Antibody Fv variants against Arabidopsis thioredoxin H5

A tryptophan just ahead of the Cys-Pro-Pro-Cys active-site motif is the most distinctive residue of this site on thioredoxin H5 from Arabidopsis thaliana. The binder is an antibody Fv with a heavy and a light chain. All structures here are generated by a model, and the effects on binding are predicted by scoring them, with nothing measured.

Target sequence: AGEGEVIACHTLEVWNEKVKDANESKKLIVIDFTASWCPPCRFIAPVFAEMAKKFTNVVFFKIDVDELQAVAQEFKVEAMPTFVFMKEGNIIDRVVGAAKDEINEKLMKHGGLVASA

Starting Fv: VH: QVQLQQSGPRLVRPSQTLSLTCAISGDSISTSKVFWSWIRQSPSRGLEWLGRTYYFFSWKNDYAVSVKSRITVNPDTSRNQFTLQLNSVTPEDTALYYCARNGSKKDDGYDAFDYWGQGTLVTVSS VL: QSALTQPASVSGSPGQSITISCTGTSSDVILLDFASWYQQHPDKAPKVLLYEVSKRPSGVSSRFSGSKSGNTASLTISGLQAEDQADYHCSSFSLSNEVVFGGGTKLTVL

Modelled complex:
């Protein structure tokens, strides 16, 4: 996955590799913890993908909680969807629910930069 | 065939706790990707979803904001049933109460209430 | 006030088609792509007719169809029959995954 895309992690091995690389880059990370059985999750997914195209200095991940249950538990995901903001291995914020304005606000707050046009 | 059978008192005094039980047959309360909900109906408010219980790593609850401070929905896996407790009731809680199943068993996107209990009319009055 | 608005009543004659609307206050509040519809006869629990706007569960007549345009979901009943006389409820989900119901529509078959 390149810049401007949401990186879907389907296995623990891929997740561990990608999150390590992202943390080492010191970029802001935002993780969409999602599930196929969750209508707000399906609603917000294309919005999240558009955000990834706009905030190219942020690493966007997507994790299906049924595929990677241990990762969801590690991040204490209690409701769907949950967006976790992380930097240098530290969780610095989260948004519970498909709250697109709040997600955008926290991307800006934590140093996301909107790419021009 | 999935069936939901409701039980509980039909008259509750103001300030007390409304308690109802929904017994499940033909399915397991622990079925993945399925939600067990309480919904009530009154002439003035129509159908109103109150909350649900479901299994996601552990038993979870989602409650409607309007009742969140007063409601508890508990699963009972040994009896294959779930309960509603609504605290501090007032006459405005008088309604026909339903339990219902909703969720996506397989084949994505079946997010409707496909099985309902028979309904229990609960009156809150002195 | 419900976040989903339905007409209080509609009527039609046998053989006609009728449409019941379900309008949200905005798409940012109610997820109408996931609208569902329920039929309720007197003294009975609701029964699902449609989910995800237009999908029919097994056993539901093709006379019931659904559509969405903008912030309005619609249920259309073609070839009205006397047995269609009932209350009809729409439902969907909020952004916080709460379930929301419309106020209901009483259908009278004349």

Numbering runs sequentially along each chain and follows no antibody scheme. In the starting model, heavy Lys33, Phe35 and Phe56 gather around target Trp37. Heavy Phe57 lies against a target helix at Gln69, Ala72 and Gln73, and heavy Lys60 pairs with target Glu78. Light Leu31, Phe34, Phe93 and Leu95 cover a second target helix carrying Pro39, Pro40, Arg42 and Phe43, and that arginine forms salt bridges with heavy Asp111 and light Glu52. Each candidate is made from the best design so far, called the parent, and is compared with it.

With light Ser94Thr/Asn97Ser, both in CDR-L3, the modelled interface improves, and this candidate becomes the parent. Position 94 only grazes target Pro40 before and after, while the shorter Ser97 gives up most of the asparagine's contact with that proline. Elsewhere, heavy Lys33 comes to rest against target Asp66. The local contacts do not explain the gain, and neither swap can be credited alone.

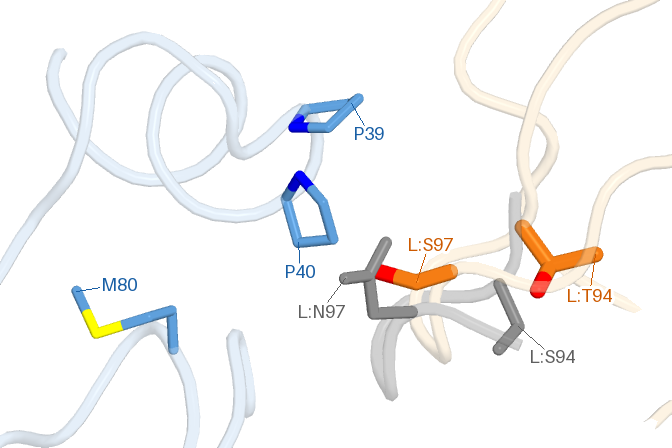
Light Ser94Thr/Asn97Ser, with old side chains in gray, new ones in orange, and target Pro39, Pro40 and Met80 in blue. Here and below, any dashes link polar atoms that lie close in one sampled model; the description keeps to bonds found in a majority of the models.

Heavy Phe57Tyr, in CDR-H2, is predicted to bind more weakly and is not kept. The phenylalanine spans target Gln69, Ala72 and Gln73, whereas the tyrosine holds only Gln73. The two differ by a single hydroxyl, so the ring probably fits this helix too closely to accept an extra polar group at its tip.

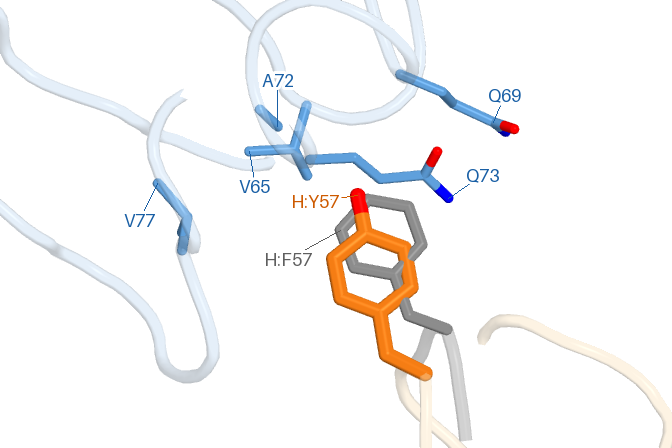
Heavy Phe57Tyr beside target Gln69, Ala72 and Gln73.

The CDR-H3 swap heavy Ser104Leu leaves the prediction about level, so the parent stays. Serine just brushes target Trp37, and leucine makes fuller contact with it. A nonpolar side chain suits the indole ring, but added contact from this position brings no evident benefit.

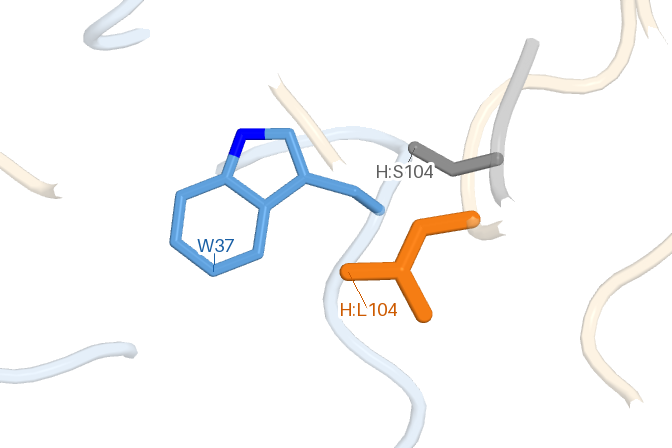
Heavy Ser104Leu next to target Trp37.

Combining heavy Phe56Gly with light Leu31Arg/Phe93Leu puts the candidate far behind in the prediction, and it is dropped. In the parent, heavy Phe56 in CDR-H2 nestles among target Trp37, Val65, Glu78 and Met80. Light Leu31 in CDR-L1 covers target Pro39, Pro40 and Phe43, and light Phe93 in CDR-L3 meets Pro39. The candidate cannot be placed reliably on the target, so its contacts are unknown. Removing two rings and putting a charge on a nonpolar patch could each contribute.

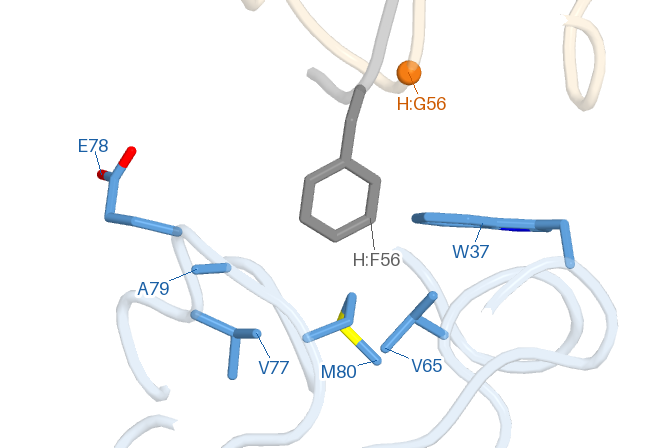
Heavy Phe56Gly laid onto the parent's pose, among target Trp37, Val65, Glu78 and Met80.

The modelled interface deteriorates sharply with heavy Tyr110Val/light Leu95Phe, and the parent is retained. Heavy Tyr110 in CDR-H3 has no consistent target contact in the parent, while light Leu95 in CDR-L3 leans on target Phe43. No dependable arrangement emerges for the new complex. The tyrosine may support the shape of its loop, or the larger ring at 95 may crowd Phe43, but the two effects cannot be separated.

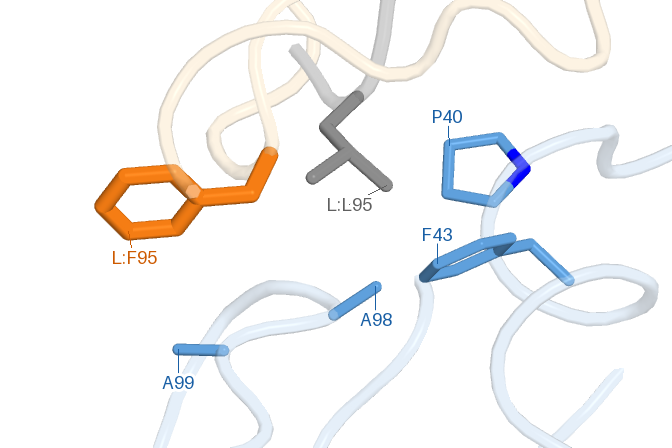
Light Leu95Phe with target Pro40, Phe43, Ala98 and Ala99.

A candidate carrying heavy Phe35Leu and light Leu31Asp/Glu52Leu is predicted to bind much more weakly and is set aside. The swaps remove a CDR-H1 ring from target Trp37, put a carboxylate where leucine covered the target's two prolines and Phe43, and take away the CDR-L2 salt bridge to target Arg42. Any of these could be costly, and the modelled complex is too uncertain to show new contacts.

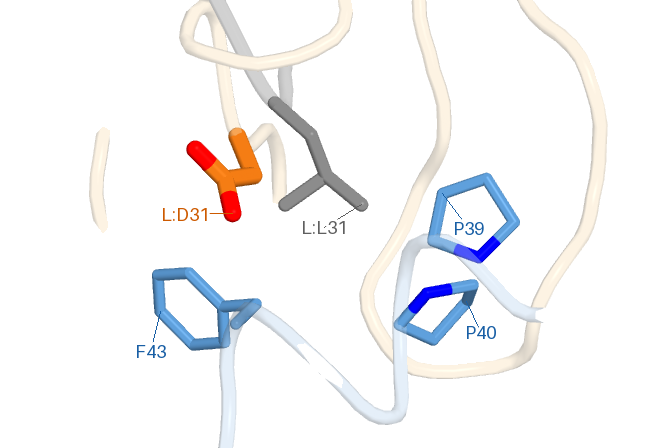
Light Leu31Asp with target Pro39, Pro40 and Phe43.

Heavy Phe57Val/Lys60Asn, both in CDR-H2, comes out far behind in the prediction and is not carried forward. Valine keeps only a slight touch on target Gln73 where the ring lay along the helix, and the neutral asparagine scarcely reaches target Glu78, the lysine's salt-bridge partner. The Fv also shifts. Light Leu95 gains packing and a backbone hydrogen bond with target Ala98, while heavy Lys33 leaves target Asp66 and light Leu31 leaves target Pro39. The new contacts apparently do not make up for the lost ones.

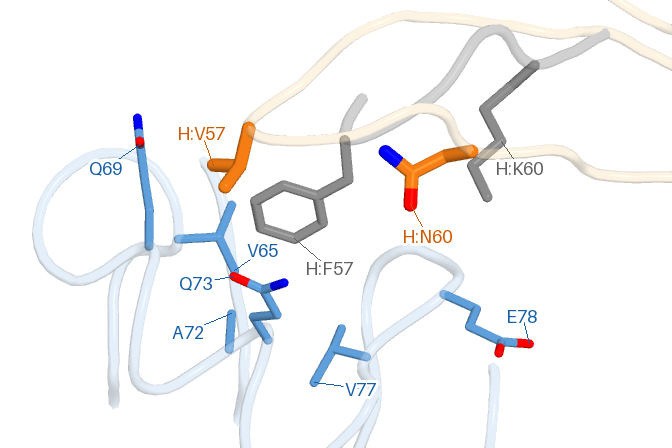
Heavy Phe57Val/Lys60Asn with target Gln69, Ala72, Gln73 and Glu78.

For heavy Phe57His/light Leu31Val, predicted binding is far weaker, and the parent stands. Histidine retains only Gln69 of the target helix. Valine keeps target Phe43 but loses both prolines. Light Phe34 picks up Phe43, and heavy Lys33 loses target Asp66. Both replacements are smaller, which suggests that coverage of the two helices matters, although the share of each swap is unknown.

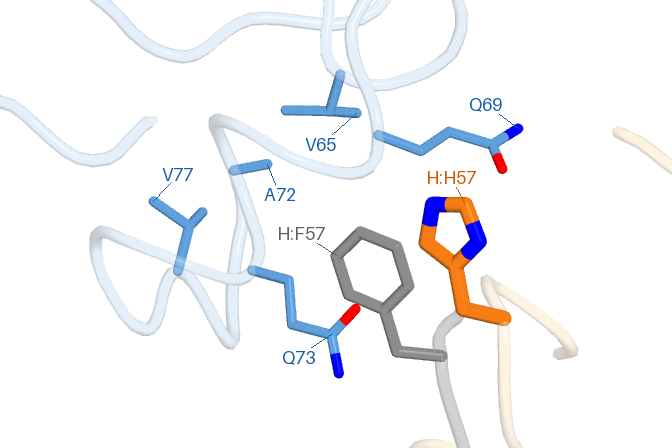
Heavy Phe57His beside target Gln69, Ala72 and Gln73.

Light Leu31Ile alone makes no appreciable difference to the prediction, so leucine remains. Isoleucine covers target Pro39, Pro40 and Phe43 just as leucine does. This patch seems to tolerate different branching when size and nonpolar character are preserved.

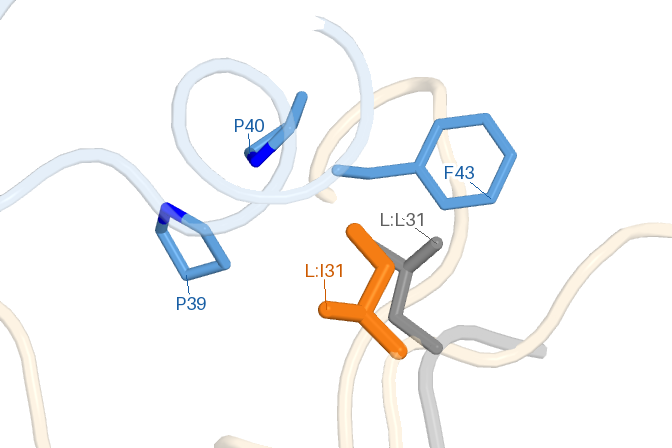
Light Leu31Ile beside target Pro39, Pro40 and Phe43.

When heavy Phe57Val accompanies light Leu31Ile/Thr94Ile, the modelled interface deteriorates greatly, and the candidate is discarded. Its position on the target is unresolved. Since Leu31Ile is neutral alone, suspicion falls on the loss of the heavy-chain ring from the target's Gln69 to Gln73 helix. Isoleucine at light 94, where threonine only skims target Pro40, may also play a part.

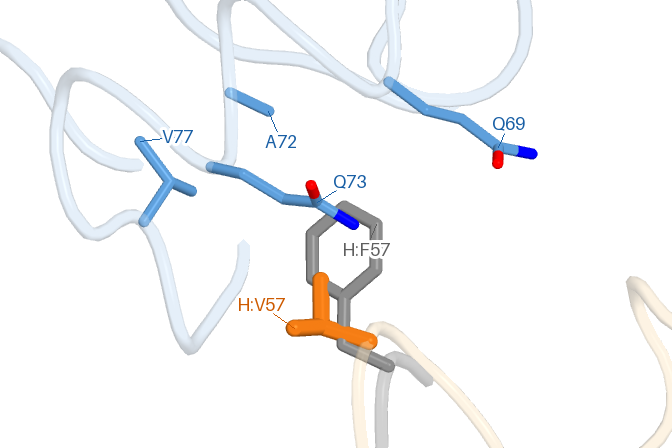
Heavy Phe57Val with target Gln69, Ala72, Gln73 and Val77.

Heavy Phe56His together with light Leu31Arg/Phe34Val falls far behind in the prediction, leaving the parent in place. The model offers no trustworthy placement, so only the old contacts can guide an explanation. A more polar ring replaces the phenylalanine at target Trp37 and Met80, a charge replaces the leucine on the proline patch, and CDR-L1 loses the ring that rests on target Pro39 and Arg42. Nonpolar packing plausibly suffers on both chains.

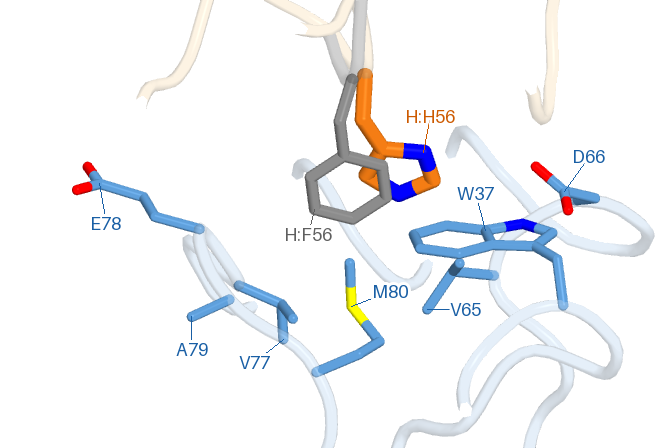
Heavy Phe56His among target Trp37, Val65, Glu78 and Met80.

Heavy Asp111Phe, in CDR-H3, is predicted to bind more tightly and gives the new parent. Although the aspartate pairs with target Arg42 in the starting model, it has no stable target contact in the design being edited. Phenylalanine reaches both Trp37 and Pro39 of the target, and light Leu95 adds contacts with target Pro40 and Ala98. The likely benefit is that a poorly used charge gives way to a ring suited to the nonpolar faces of tryptophan and proline.

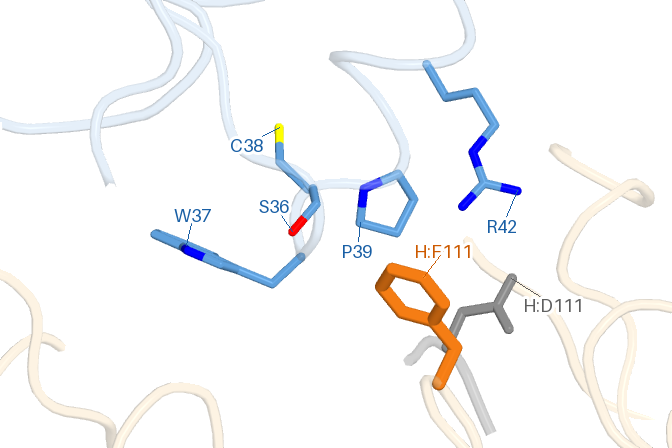
Heavy Asp111Phe with target Trp37, Cys38, Pro39 and Arg42.

With heavy Lys33Val, in CDR-H1, predicted binding is essentially unchanged, and lysine is kept. Valine still touches target Trp37 but loses the packing and salt bridge with target Asp66, and heavy Phe56 loses contact with target Glu78. Heavy Lys105 takes over the pairing with Asp66, which may be why the swap costs so little.

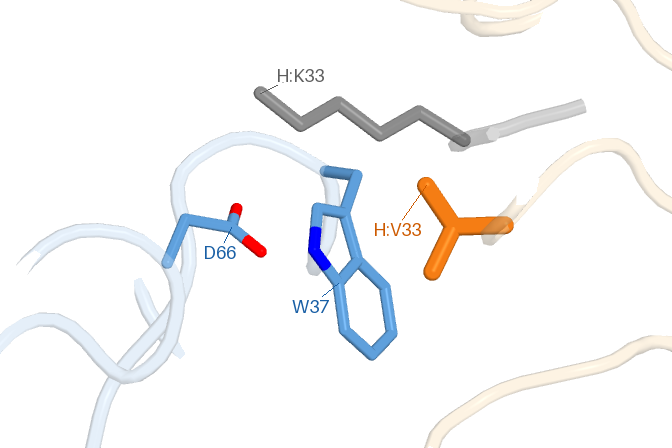
Heavy Lys33Val next to target Trp37 and Asp66.

The modelled interface deteriorates with heavy Lys60Thr, so this lysine also stays. The short, uncharged threonine hardly reaches target Glu78 and cannot form the salt bridge. Heavy Phe56 loses Glu78 as well, and light Leu95 loses target Pro40. No other residue steps in to pair with the glutamate, which suggests that the length and charge of Lys60 are useful, in keeping with the earlier candidate containing Lys60Asn.

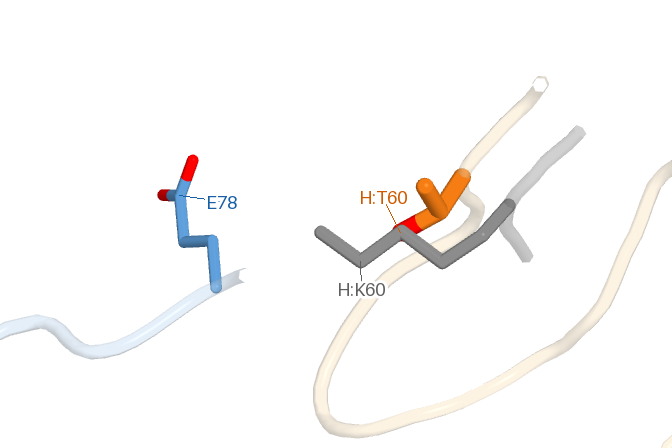
Heavy Lys60Thr next to target Glu78.

Light Ser97Pro comes out roughly even in the prediction and is not adopted. Proline sits against target Pro40, which serine only brushes, and heavy Lys60 adds packing with target Glu78. Light Leu95, however, loses target Ala98, so the gains and the loss may cancel.

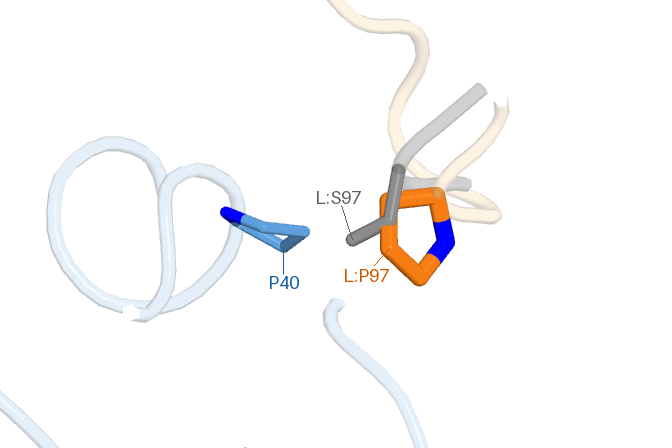
Light Ser97Pro beside target Pro40.

Heavy Gly109Lys with light Glu52Arg/Phe93Trp comes out ahead in the prediction, and all three swaps pass into the parent. Heavy position 109 in CDR-H3 has no persistent target contact as either residue. Light Trp93 keeps the contact with target Pro39 and offers it a broader ring. Light Arg52 replaces a salt bridge to target Arg42 with a nearby positive charge, normally a penalty, but heavy Asp108 now pairs with that arginine. The new pairing or the larger ring may outweigh the repulsion, though no swap is tested alone.

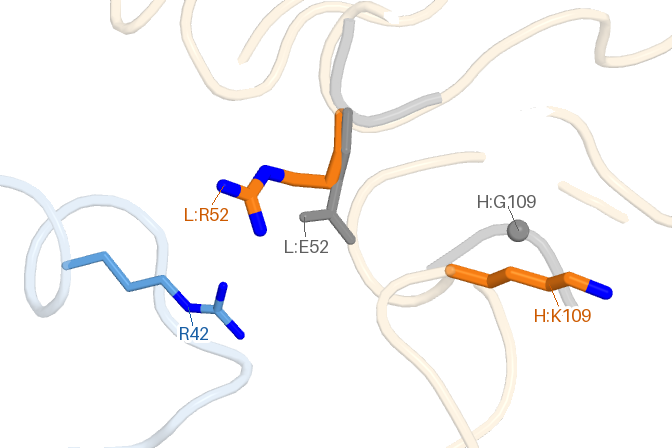
Light Glu52Arg and heavy Gly109Lys with target Arg42.

Light Thr94Met/Ser97Val is predicted to bind more weakly, and the parent is unchanged. Methionine, like threonine, only grazes target Pro40, while valine makes closer contact with it than serine does. These contacts do not explain the loss. One possibility is that small polar residues better suit the shape of CDR-L3, although the neutral Ser97Pro shows that position 97 need not be polar.

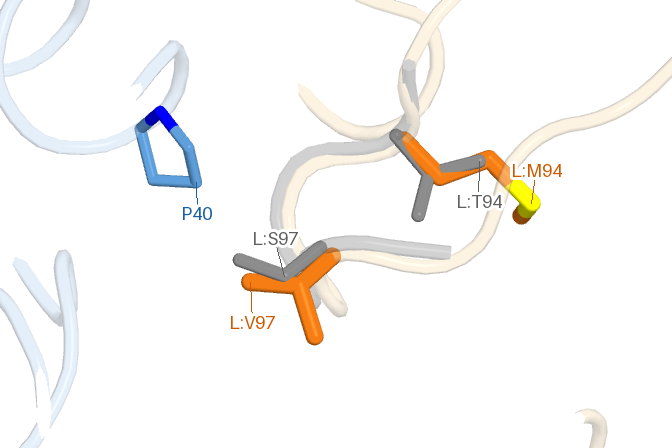
Light Thr94Met/Ser97Val beside target Pro40.

The best design of the series carries heavy Gly109Lys/Asp111Phe and light Glu52Arg/Phe93Trp/Ser94Thr/Asn97Ser. It comes out far ahead of the starting Fv in the prediction, and its interface is modelled with confidence.

Best design: VH: QVQLQQSGPRLVRPSQTLSLTCAISGDSISTSKVFWSWIRQSPSRGLEWLGRTYYFFSWKNDYAVSVKSRITVNPDTSRNQFTLQLNSVTPEDTALYYCARNGSKKDDKYFAFDYWGQGTLVTVSS VL: QSALTQPASVSGSPGQSITISCTGTSSDVILLDFASWYQQHPDKAPKVLLYRVSKRPSGVSSRFSGSKSGNTASLTISGLQAEDQADYHCSSWTLSSEVVFGGGTKLTVL

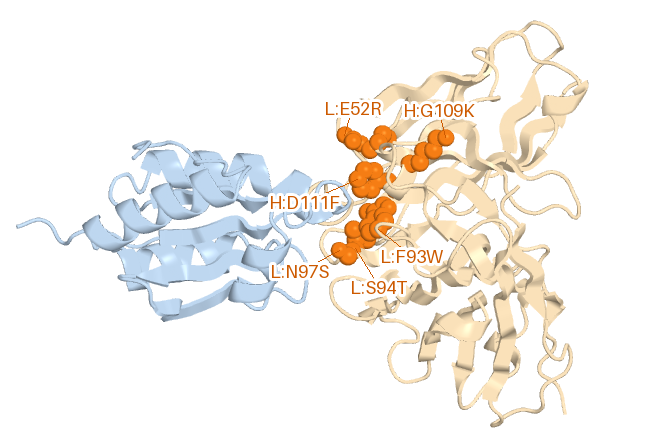
The whole final complex, with the target in pale blue, the Fv in pale orange, and side chains that differ from the start as orange spheres.

The predictions favor a binder that surrounds target Trp37 with aromatic side chains, here heavy Phe35, Phe56, Tyr110 and Phe111. Phe111, which also reaches target Pro39 and Arg42 in the final model, is the one gain traced to a single swap. The target's Gln69 to Gln73 helix is best served by phenylalanine at heavy 57, where even tyrosine falls behind. The patch of Pro39, Pro40 and Phe43 favors nonpolar cover from the light chain, with leucine or isoleucine at 31. The best design also has rings at light 34 and 93 and leucine at light 95, though these are tested only in combinations.

Among the charges, the predictions favor keeping lysine at heavy 60, even though its bridge to target Glu78 is not a steady feature of the final model. Target Arg42 has an acidic partner at both the start and the finish, and heavy Asp108 can fill that role. Heavy 33 and 104 and light 97 allow some variation, but extra contact there is no guarantee of a gain. The changes to avoid are those that shrink interface rings or put a charge at light 31, since every combination containing one is predicted to bind far more weakly.